# Editing a minibinder against a tRNA ligase phosphodiesterase domain-containing protein

The target was a tRNA ligase phosphodiesterase domain-containing protein: MQPSTSKGILWGVIQSPLTIPKRYPYGTPHHITLQFGVEREDWKHLEGVEFQASTLYEAWNSKIQAMTVRIPPSIPCQIKTPHISISWRDGVKPYESNLMLASEFDSQIIVSAYKFKIEFLEWIA

The starting binder was: GLSEEDREFAREIVESARSVYDDGGFSSEEDQDLVLDALEAVGDYLMSNGRDVLSDQVNFDIIMEALFNLFFNSDNFEEFRERFDRFLAQYN

Modelled complex:
């Protein structure tokens, strides 16, 4: 087998239930993206690391709900607005949180924190 | 993987989203629909034409998340295009 040079996604997978009430019928909060299009060997030292992310604000529009978070400085993140998608309407997808956060949304400050575990998703087989 | 022709076609699909950056934002419903439509079209294309090299864990939703991250974490279309070209190169 060749040494891995795979590219992929580094993300934090939530380790406990997110306690914020859902606004929409669909959604299972799963992860916060940290890095994408990155080489696994460059990030292997972070796999399995657990961290806490404090909440900044809940954000929602007519279609989707997300929670924005502060990533600890020790965890490198290339995402301008780190977030976890919470819930959405039928026919909406969790990646639409990026569009919402770049446009117009309602928000509410929430003071909490949640635990995440870093995992790597390989893009190429 | 993707041939050079496939990569060129994918680049042409995303070109339709250039005007969203030129409009200065994503507040209009028309611009939001245009971004969603363009990125879904290229996502469908990449899933259909690059599937042979993708890890079993990569599905359409994960491709779309990557495309949205590329788009919304870029400051202008030129930056997005450069990142998108590097993204396509991993299909070689």
């Amino acid at each position: 087998m060749q040494p891995s040079t795979s590219k992929g996604i580094l993300w934090g997978v939530i380790q406990s239930p997110l306690t914020i009430p859902k606004r929409y019928p669909y959604g299972t909060p799963h992860h916060i993206t940290l890095q994408f299009g990155v080489e696994r060997e460059d990030w292997k030292h972070l796999e399995g690391v657990e961290f806490q992310a404090s909440t900044l604000y809940e954000a929602w529009n007519s279609k989707i709900q997300a929670m924005t978070v502060r990533i600890p400085p020790s965890i490198p993140c290339q995402i301008k607005t780190p977030h976890i998608s919470i819930s959405w309407r039928d026919g909406v997808k969790p990646y639409e949180s990026n569009l919402m956060l770049a446009s117009e949304f309602d928000s509410q400050i929430i003071v909490s924190a949640y635990k995440f575990k870093i995992e790597f998703l390989e893009w190429i087989a | 993987g993707l041939s050079e022709e496939d990569r060129e076609f994918a680049r042409e699909i995303v070109e339709s989203a250039r005007s969203v950056y030129d409009d200065g934002g994503f507040s209009s419903e028309e611009d939001q629909d245009l971004v969603l439509d363009a990125l879904e079209a290229v996502g469908d294309y990449l899933m259909s034409n690059g599937r042979d090299v993708l890890s079993d864990q990569v599905n359409f939703d994960i491709i779309m998340e990557a495309l949205f991250n590329l788009f919304f974490n870029s400051d202008n279309f030129e930056e997005f295009r450069e990142r998108f070209d590097r993204f396509l190169a991993q299909y070689n």

All structures and outcomes here were predicted by a model, and none was tested experimentally.

## Step 1: M64L, L70V, F87L

We began with three hydrophobic swaps. On the binder's helix 3, M64 lay against target Y95 and L70 against target F36, while F87 on helix 4 met target W123.

The variant scored far below the starting design, which remained the current lead. It had no reliable placement on the target, suggesting that shape mattered as well as hydrophobicity somewhere among these positions.

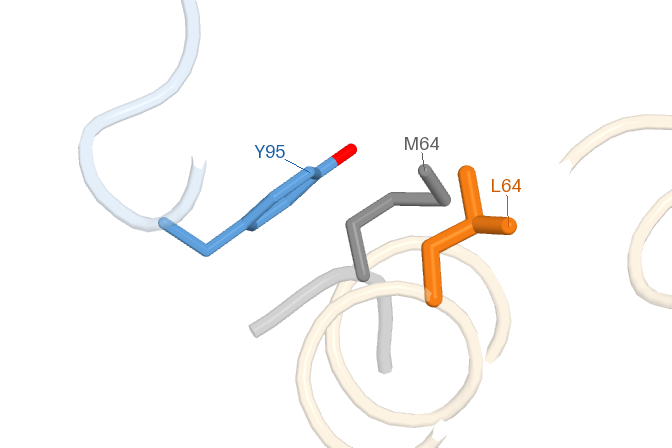
M64L beside target Y95, with the old side chain gray, the new one orange and the target blue. Only one of the repeated predictions is pictured each time, with dashes for its possible hydrogen bonds; the description keeps to bonds found in a majority of the models.

## Step 2: F26L, L36V, S74G

Binder loop residue F26 rested on target A102. L36 on helix 2 only grazed target Y95 and E96, and loop residue S74 brushed target K80.

Predicted affinity decreased sharply, and the binding arrangement became uncertain. Such modest contacts did not readily explain the loss, though valine, a poor helix former, may have unsettled helix 2.

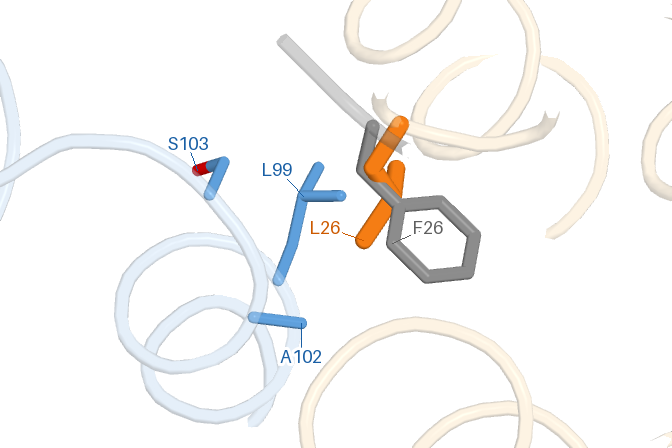
F26L overlaid on the earlier pose, near target L99, A102 and S103.

## Step 3: F60V, I62L, E65T

All three edits fell on helix 3. F60 skimmed target Y95, I62 sat against target L121 and W123, and E65 hydrogen-bonded to target H31 and T33.

Together they were predicted to destabilize the complex greatly. L62 kept only L121, V60 had no lasting contact, and T65 merely grazed Y95. Binder V53 and L54 also lost contacts at the target's C-terminus. Threonine was probably too short to reach the glutamate's partners.

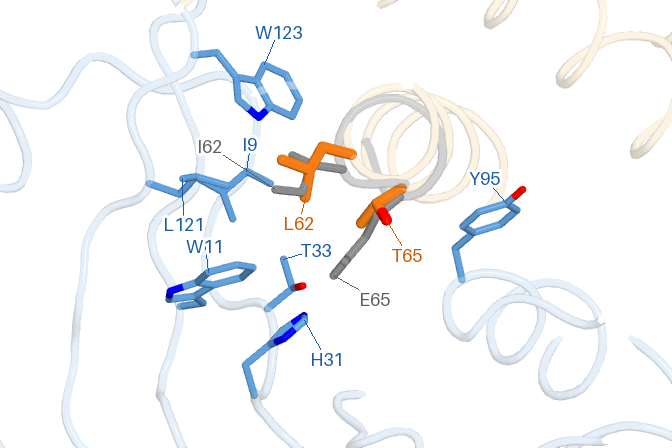
I62L and E65T among target H31, T33, Y95, L121 and W123.

## Step 4: F26I, V58F, F68V, N73I

In the binder's loops, F26 touched target A102 and V58 touched target W123. On helix 3, F68 covered target Y95 and N98, while N73 met target I79 and hydrogen-bonded to the backbone of K80.

This variant was expected to be a much weaker binder, and it could not be placed with confidence. One possible cause was that isoleucine's side chain cannot replace asparagine's hydrogen bond.

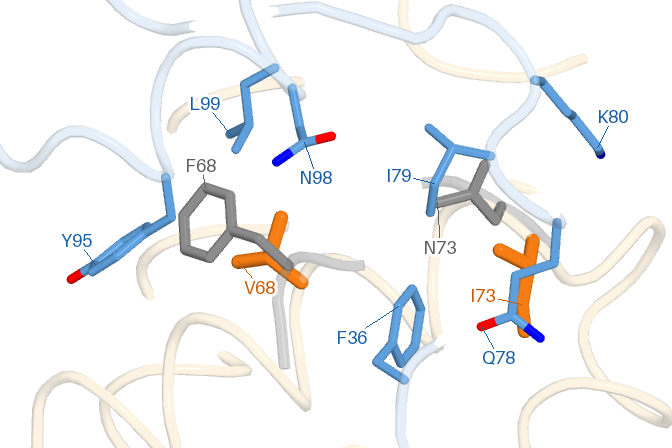
N73I and F68V near target I79, K80, Y95 and N98.

## Step 5: L36S, L54Y, E65D

Binder L36 lay at the edge of target Y95 and E96, loop residue L54 leaned on target W123, and E65 bonded to target H31 and T33.

The result scored far below the current lead, with no dependable pose. Aspartate keeps glutamate's charge but is one carbon shorter, so reach may have mattered, although the other edits could also have contributed.

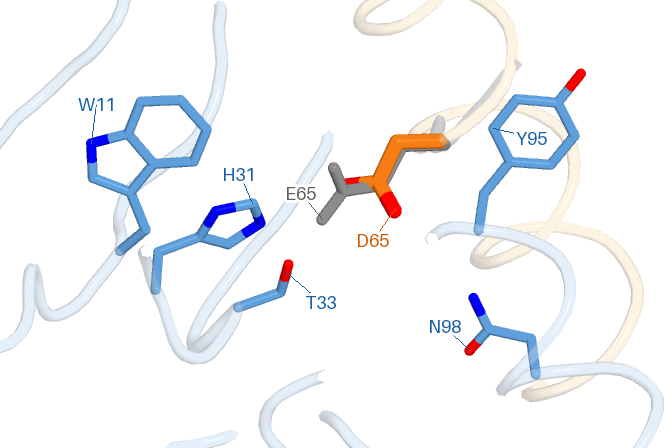
E65D with target W11, H31 and T33.

## Step 6: L36M, E40R, D61K, Q90M

On helix 2, L36 and E40 both brushed target Y95. D61 on helix 3 formed a salt bridge with target K93, and Q90 on helix 4 contacted target K7, W123 and I124.

A large decrease in predicted affinity followed, and the new contacts could not be established. Lysine at binder position 61 may have turned an attraction to K93 into a repulsion.

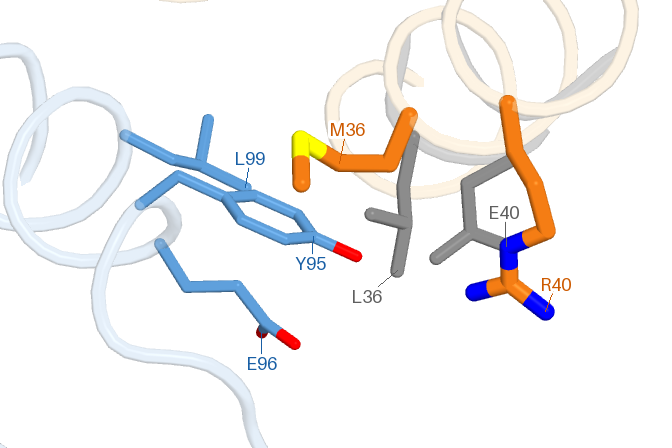
L36M and E40R overlaid on the earlier pose, beside target Y95, E96 and L99.

## Step 7: D52S, F72V, N73T

D52 on helix 2 had no regular partner. On helix 3, F72 spanned target N98, L99 and A102, and N73 engaged target I79 and the K80 backbone.

The edits were predicted to destabilize the complex severely. V72 barely reached N98 and A102, T73 only brushed target F36, and binder D61 lost its salt bridge. The shorter side chains probably loosened this end of the helix, with the missing bond to K80 a plausible factor.

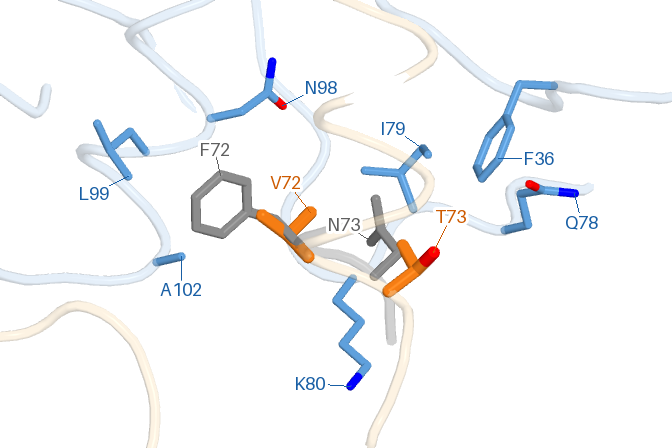
F72V and N73T facing target F36, I79, K80, N98 and A102.

## Step 8: A17L, S27L, L54F, L70M

A17 on helix 1 made no sustained target contact, and loop residue S27 just reached target E104. L54 rested on target W123, and L70 on target F36.

Predicted affinity increased, and this variant became the current lead, carrying all four edits forward. L27 settled on target A102 and formed a backbone-to-backbone hydrogen bond with it. Binder F26 shifted to target S103 and E104, and binder V35 replaced Q32 against target L99. M70 kept F36, whereas F54 touched the target only lightly. The reseated loop around L27 seemed the likeliest benefit, though no edit was tested alone.

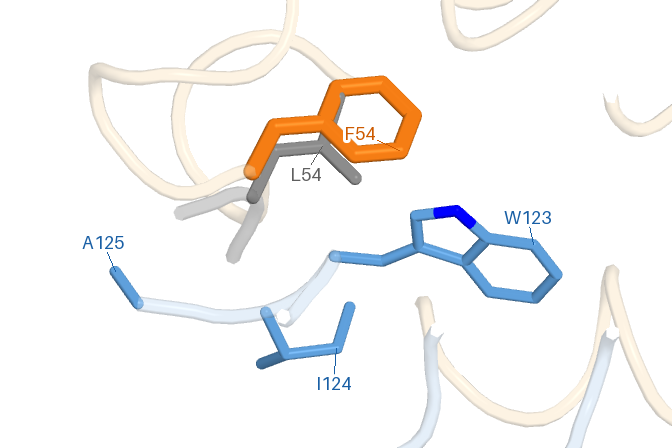
L54F beside target W123, I124 and A125.

## Step 9: F26L, L36R, Q90D

In the current lead, loop residue F26 lay on target S103 and E104, L36 on target E96 and L99, and Q90 on target K7 and I124.

The combination was predicted to stabilize the complex and took over as the current lead. R36 formed a salt bridge with E96 and still touched L99, despite approaching the target's positive K63. D90 formed a salt bridge with K7, and L26 retained S103. Giving charged target residues oppositely charged partners probably helped.

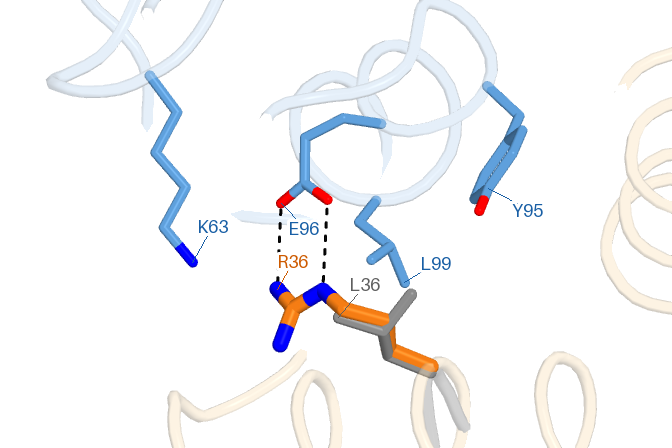
L36R among target K63, Y95, E96 and L99.

## Step 10: V53L, F72V, N76S

V53 on helix 2 shared a backbone hydrogen bond with target A125. F72 still spanned target N98, L99 and A102, and loop residue N76 had no consistent contact.

The variant scored about level with the current lead and was not kept. L53 preserved the bond, which needs no particular side chain. V72 held only N98, so the aromatic ring appeared dispensable here.

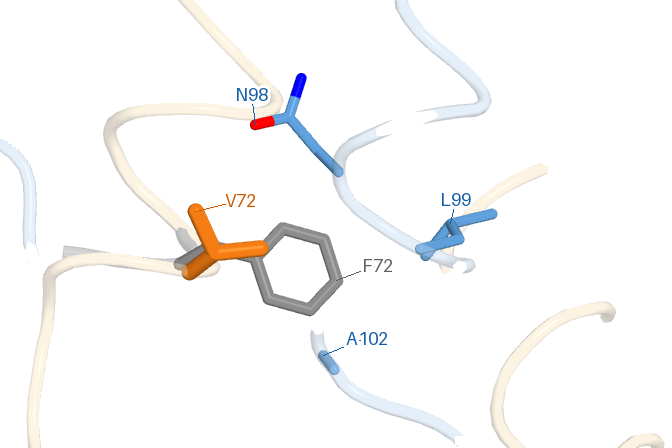
F72V opposite target N98, L99 and A102.

## Step 11: Q32L, V35L, R36A, F68Y

These edits surrounded target L99. On helix 2, Q32 grazed it, while V35 and R36 pressed against it, with R36 also paired to target E96. F68 covered target Y95, N98 and L99.

A weaker binder was expected, so the current lead stayed. L32 gained packing on target L99 and S103, and L35 and Y68 kept their predecessors' partners. However, A36 gave up the salt bridge, and binder E40 lost a hydrogen bond to Y95. Those polar losses may have outweighed the added packing.

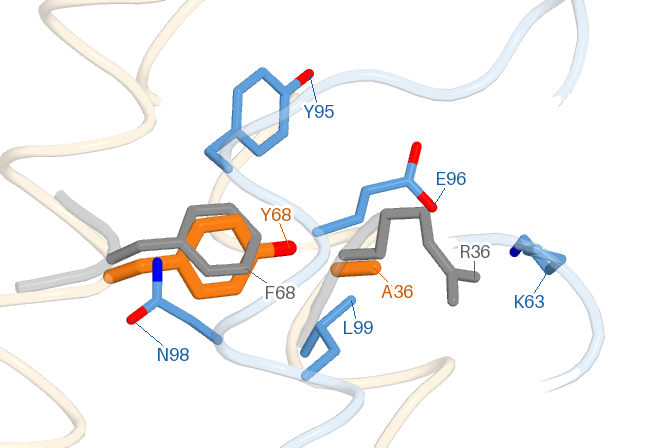
F68Y and R36A near target Y95, E96, N98 and L99.

## Step 12: E40G, E65R, A66R, F68W

Binder E40 hydrogen-bonded to target Y95, and E65 to target H31 and T33. Along helix 3, the small A66 sat against target W123, and F68 against target Y95, N98 and L99.

Predicted affinity fell steeply, and no trustworthy pose emerged. Three bulkier side chains may have crowded the helix off the target, while arginine also reversed the charge at position 65.

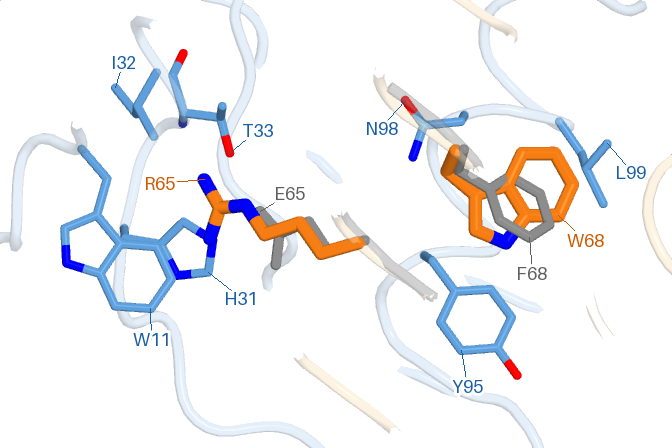
F68W and E65R overlaid on the earlier pose, with target H31, T33, Y95 and N98.

## Step 13: S55P, V58I, Y91L

Each of these binder loop residues engaged target W123. S55 hydrogen-bonded to its backbone and that of E122, V58 leaned on it, and Y91 hydrogen-bonded to it while also touching target I124.

Predicted affinity was essentially unchanged, and the edits were set aside. P55 lay against W123 and I124, I58 spread across target L121 through W123, and L91 only skimmed I124. New packing may have offset the lost hydrogen bonds.

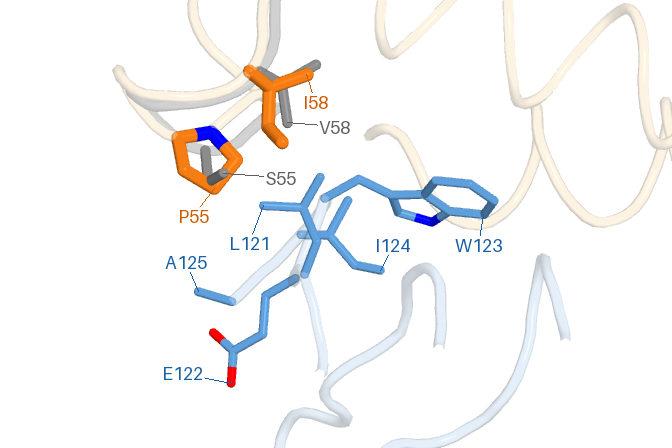
S55P and V58I along target L121 through A125.

## Step 14: A10M, F68S, F72V

A10 on helix 1 had no persistent target contact. On helix 3, the rings of F68 and F72 together covered target Y95, N98, L99 and A102.

This design scored above the current lead and replaced it. S68 still contacted Y95 and N98 and added a hydrogen bond to N98. V72 touched N98, binder L27 picked up L99, and M10 stayed off the interface. A small hydroxyl may have suited the amide of N98 better than a ring did. Since F72V had been part of a neutral step, F68S was a plausible contributor, but an effect of A10M on the fold could not be excluded.

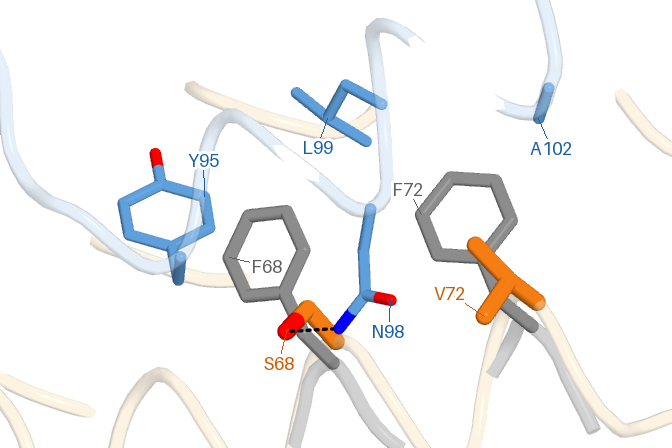
F68S and F72V against target Y95, N98, L99 and A102.

## Step 15: Y21F, D52H, S55P

Y21 on helix 1 lacked a stable target partner, and D52 brushed target A125. S55 still bonded to the backbone of target E122 and W123.

The edits were predicted to neither stabilize nor destabilize the complex appreciably, and the current lead stood. F21 and H52 made no lasting contact, while P55 rested on target W123, I124 and A125. Proline cannot donate hydrogen bonds, but its packing again seemed to compensate.

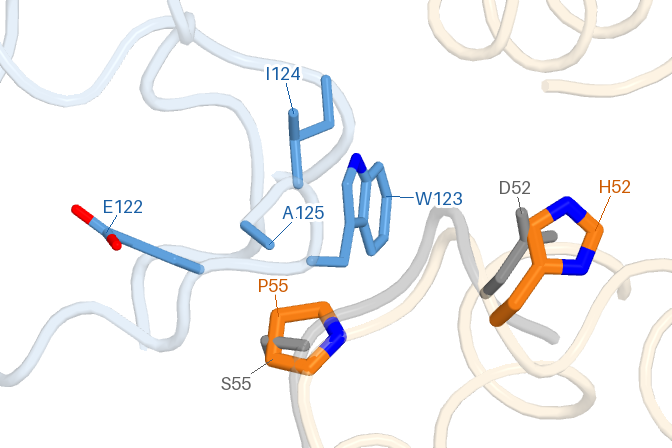
S55P and D52H near target E122 through A125.

## Step 16: F60D, E65K, R83G, F87H

On helix 3, F60 lay against target K93, and E65 held target H31 and T33. On helix 4, R83 grazed target F36 and F87 met target W123.

The variant was expected to bind far more weakly, and its position on the target was unresolved. Lysine cannot accept hydrogen bonds as glutamate does, and making two phenylalanines polar may also have harmed the binder's packing.

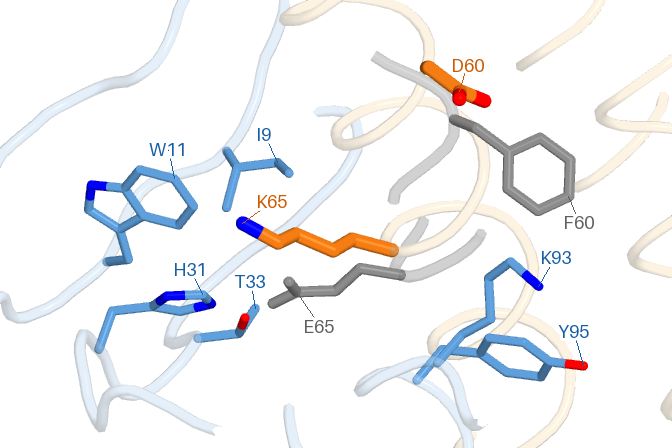
E65K and F60D overlaid on the earlier pose, near target H31, T33, K93 and Y95.

## Step 17: L26V, V35I, I62L

Binder loop residue L26 touched target S103, V35 on helix 2 touched target L99, and I62 on helix 3 sat against target W11 and L121.

There was little change in predicted affinity, so the current lead was retained. Each new side chain kept the same partners, suggesting that these sites tolerated similar aliphatic shapes. That also made I62L a less likely cause of the loss in step 3.

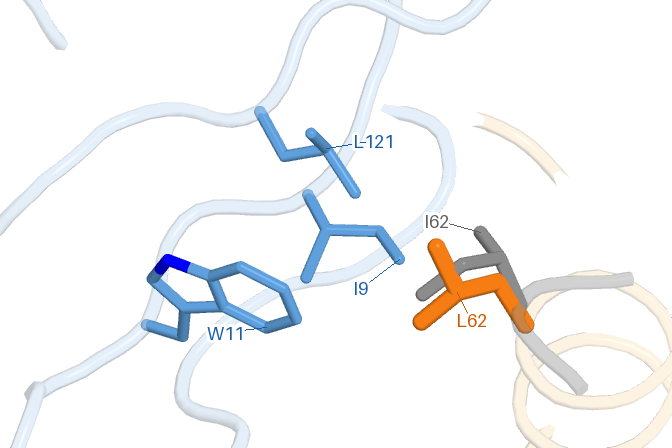
I62L beside target I9, W11 and L121.

## Step 18: L26V, L27F, R36Q, V58G

Binder L26 contacted target S103, and L27 lay across target L99, A102 and S103. R36 paired with target E96, and V58 rested on target W123.

This variant scored below the current lead and was dropped. V26 and F27 preserved the loop's contacts, and F27 added a backbone hydrogen bond to S103. Q36 exchanged the salt bridge for hydrogen bonds to target K63 and E96. G58 scarcely reached W123, and binder V53 lost its bond to target A125. The missing charge pair, as in step 11, or a looser loop at G58 could have been responsible.

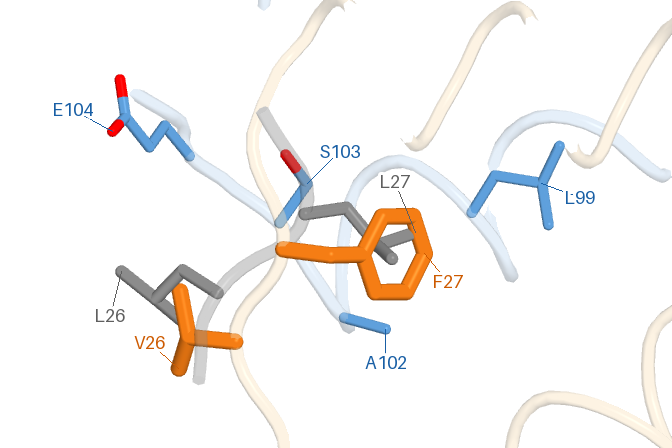
L27F and L26V with target L99, A102, S103 and E104.

## Step 19: V35I, E65L, N73K

Binder V35 touched target L99, and E65 bonded to target H31 and T33. N73 lay against target F36 and I79 while bonding to the K80 backbone.

The edits were predicted to destabilize the complex heavily, leaving no credible pose. V35I had been tolerated in step 17, so suspicion fell on the other two: leucine offers no side-chain hydrogen bonds, and lysine would bring positive charge near K80.

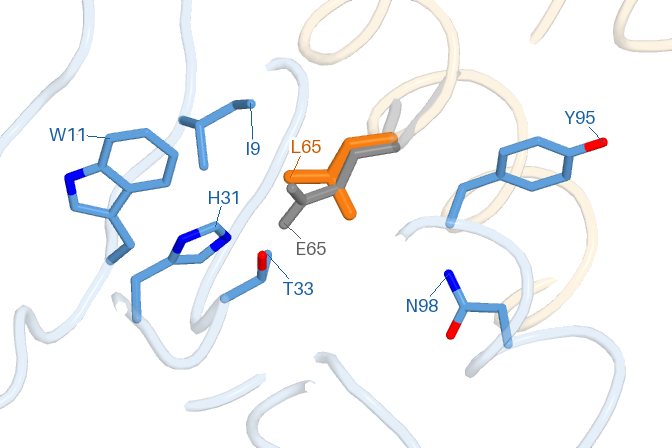
E65L overlaid on the earlier pose, among target W11, H31 and T33.

## The final design and what the target favored

The best design came from step 14 and scored far above the start, with a confidently predicted interface. It carried A10M, A17L, F26L, S27L, L36R, L54F, F68S, L70M, F72V and Q90D.

Its sequence was: GLSEEDREFMREIVESLRSVYDDGGLLSEEDQDLVRDALEAVGDYLMSNGRDVFSDQVNFDIIMEALSNMFVNSDNFEEFRERFDRFLADYN

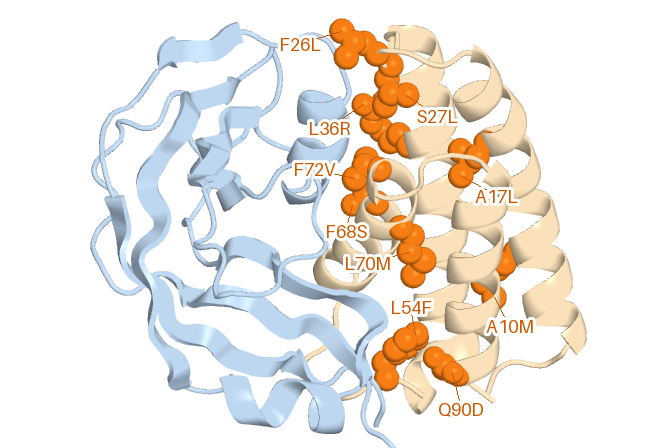
The whole final complex, with the target pale blue, the binder pale orange and side chains that differ from the start as orange spheres.

The predictions favored a helix 3 with glutamate at binder position 65, reaching target H31 and T33, and asparagine at 73, bonding to the target's K80 backbone. Every variant that replaced either scored far lower, though always with other edits present. Around target W11, L121 and W123, the favored designs kept hydrophobic binder residues: V58, I62, a small A66 and an aromatic F87.

Predicted gains came with leucine at binder position 27 against target A102, arginine at 36 opposite target E96, aspartate at 90 opposite target K7, and serine at 68 beside target N98. Each arrived in a group, so its individual benefit remained an inference. Binder positions 26, 35, 53 and 62 accepted similar aliphatic residues, 55 accepted proline, and 72 needed no ring in the later designs.

The predictions argued against shortening E65 or changing its charge, giving up the charge pair with target E96, crowding helix 3 with bulky residues, and placing lysine next to target K80 or K93.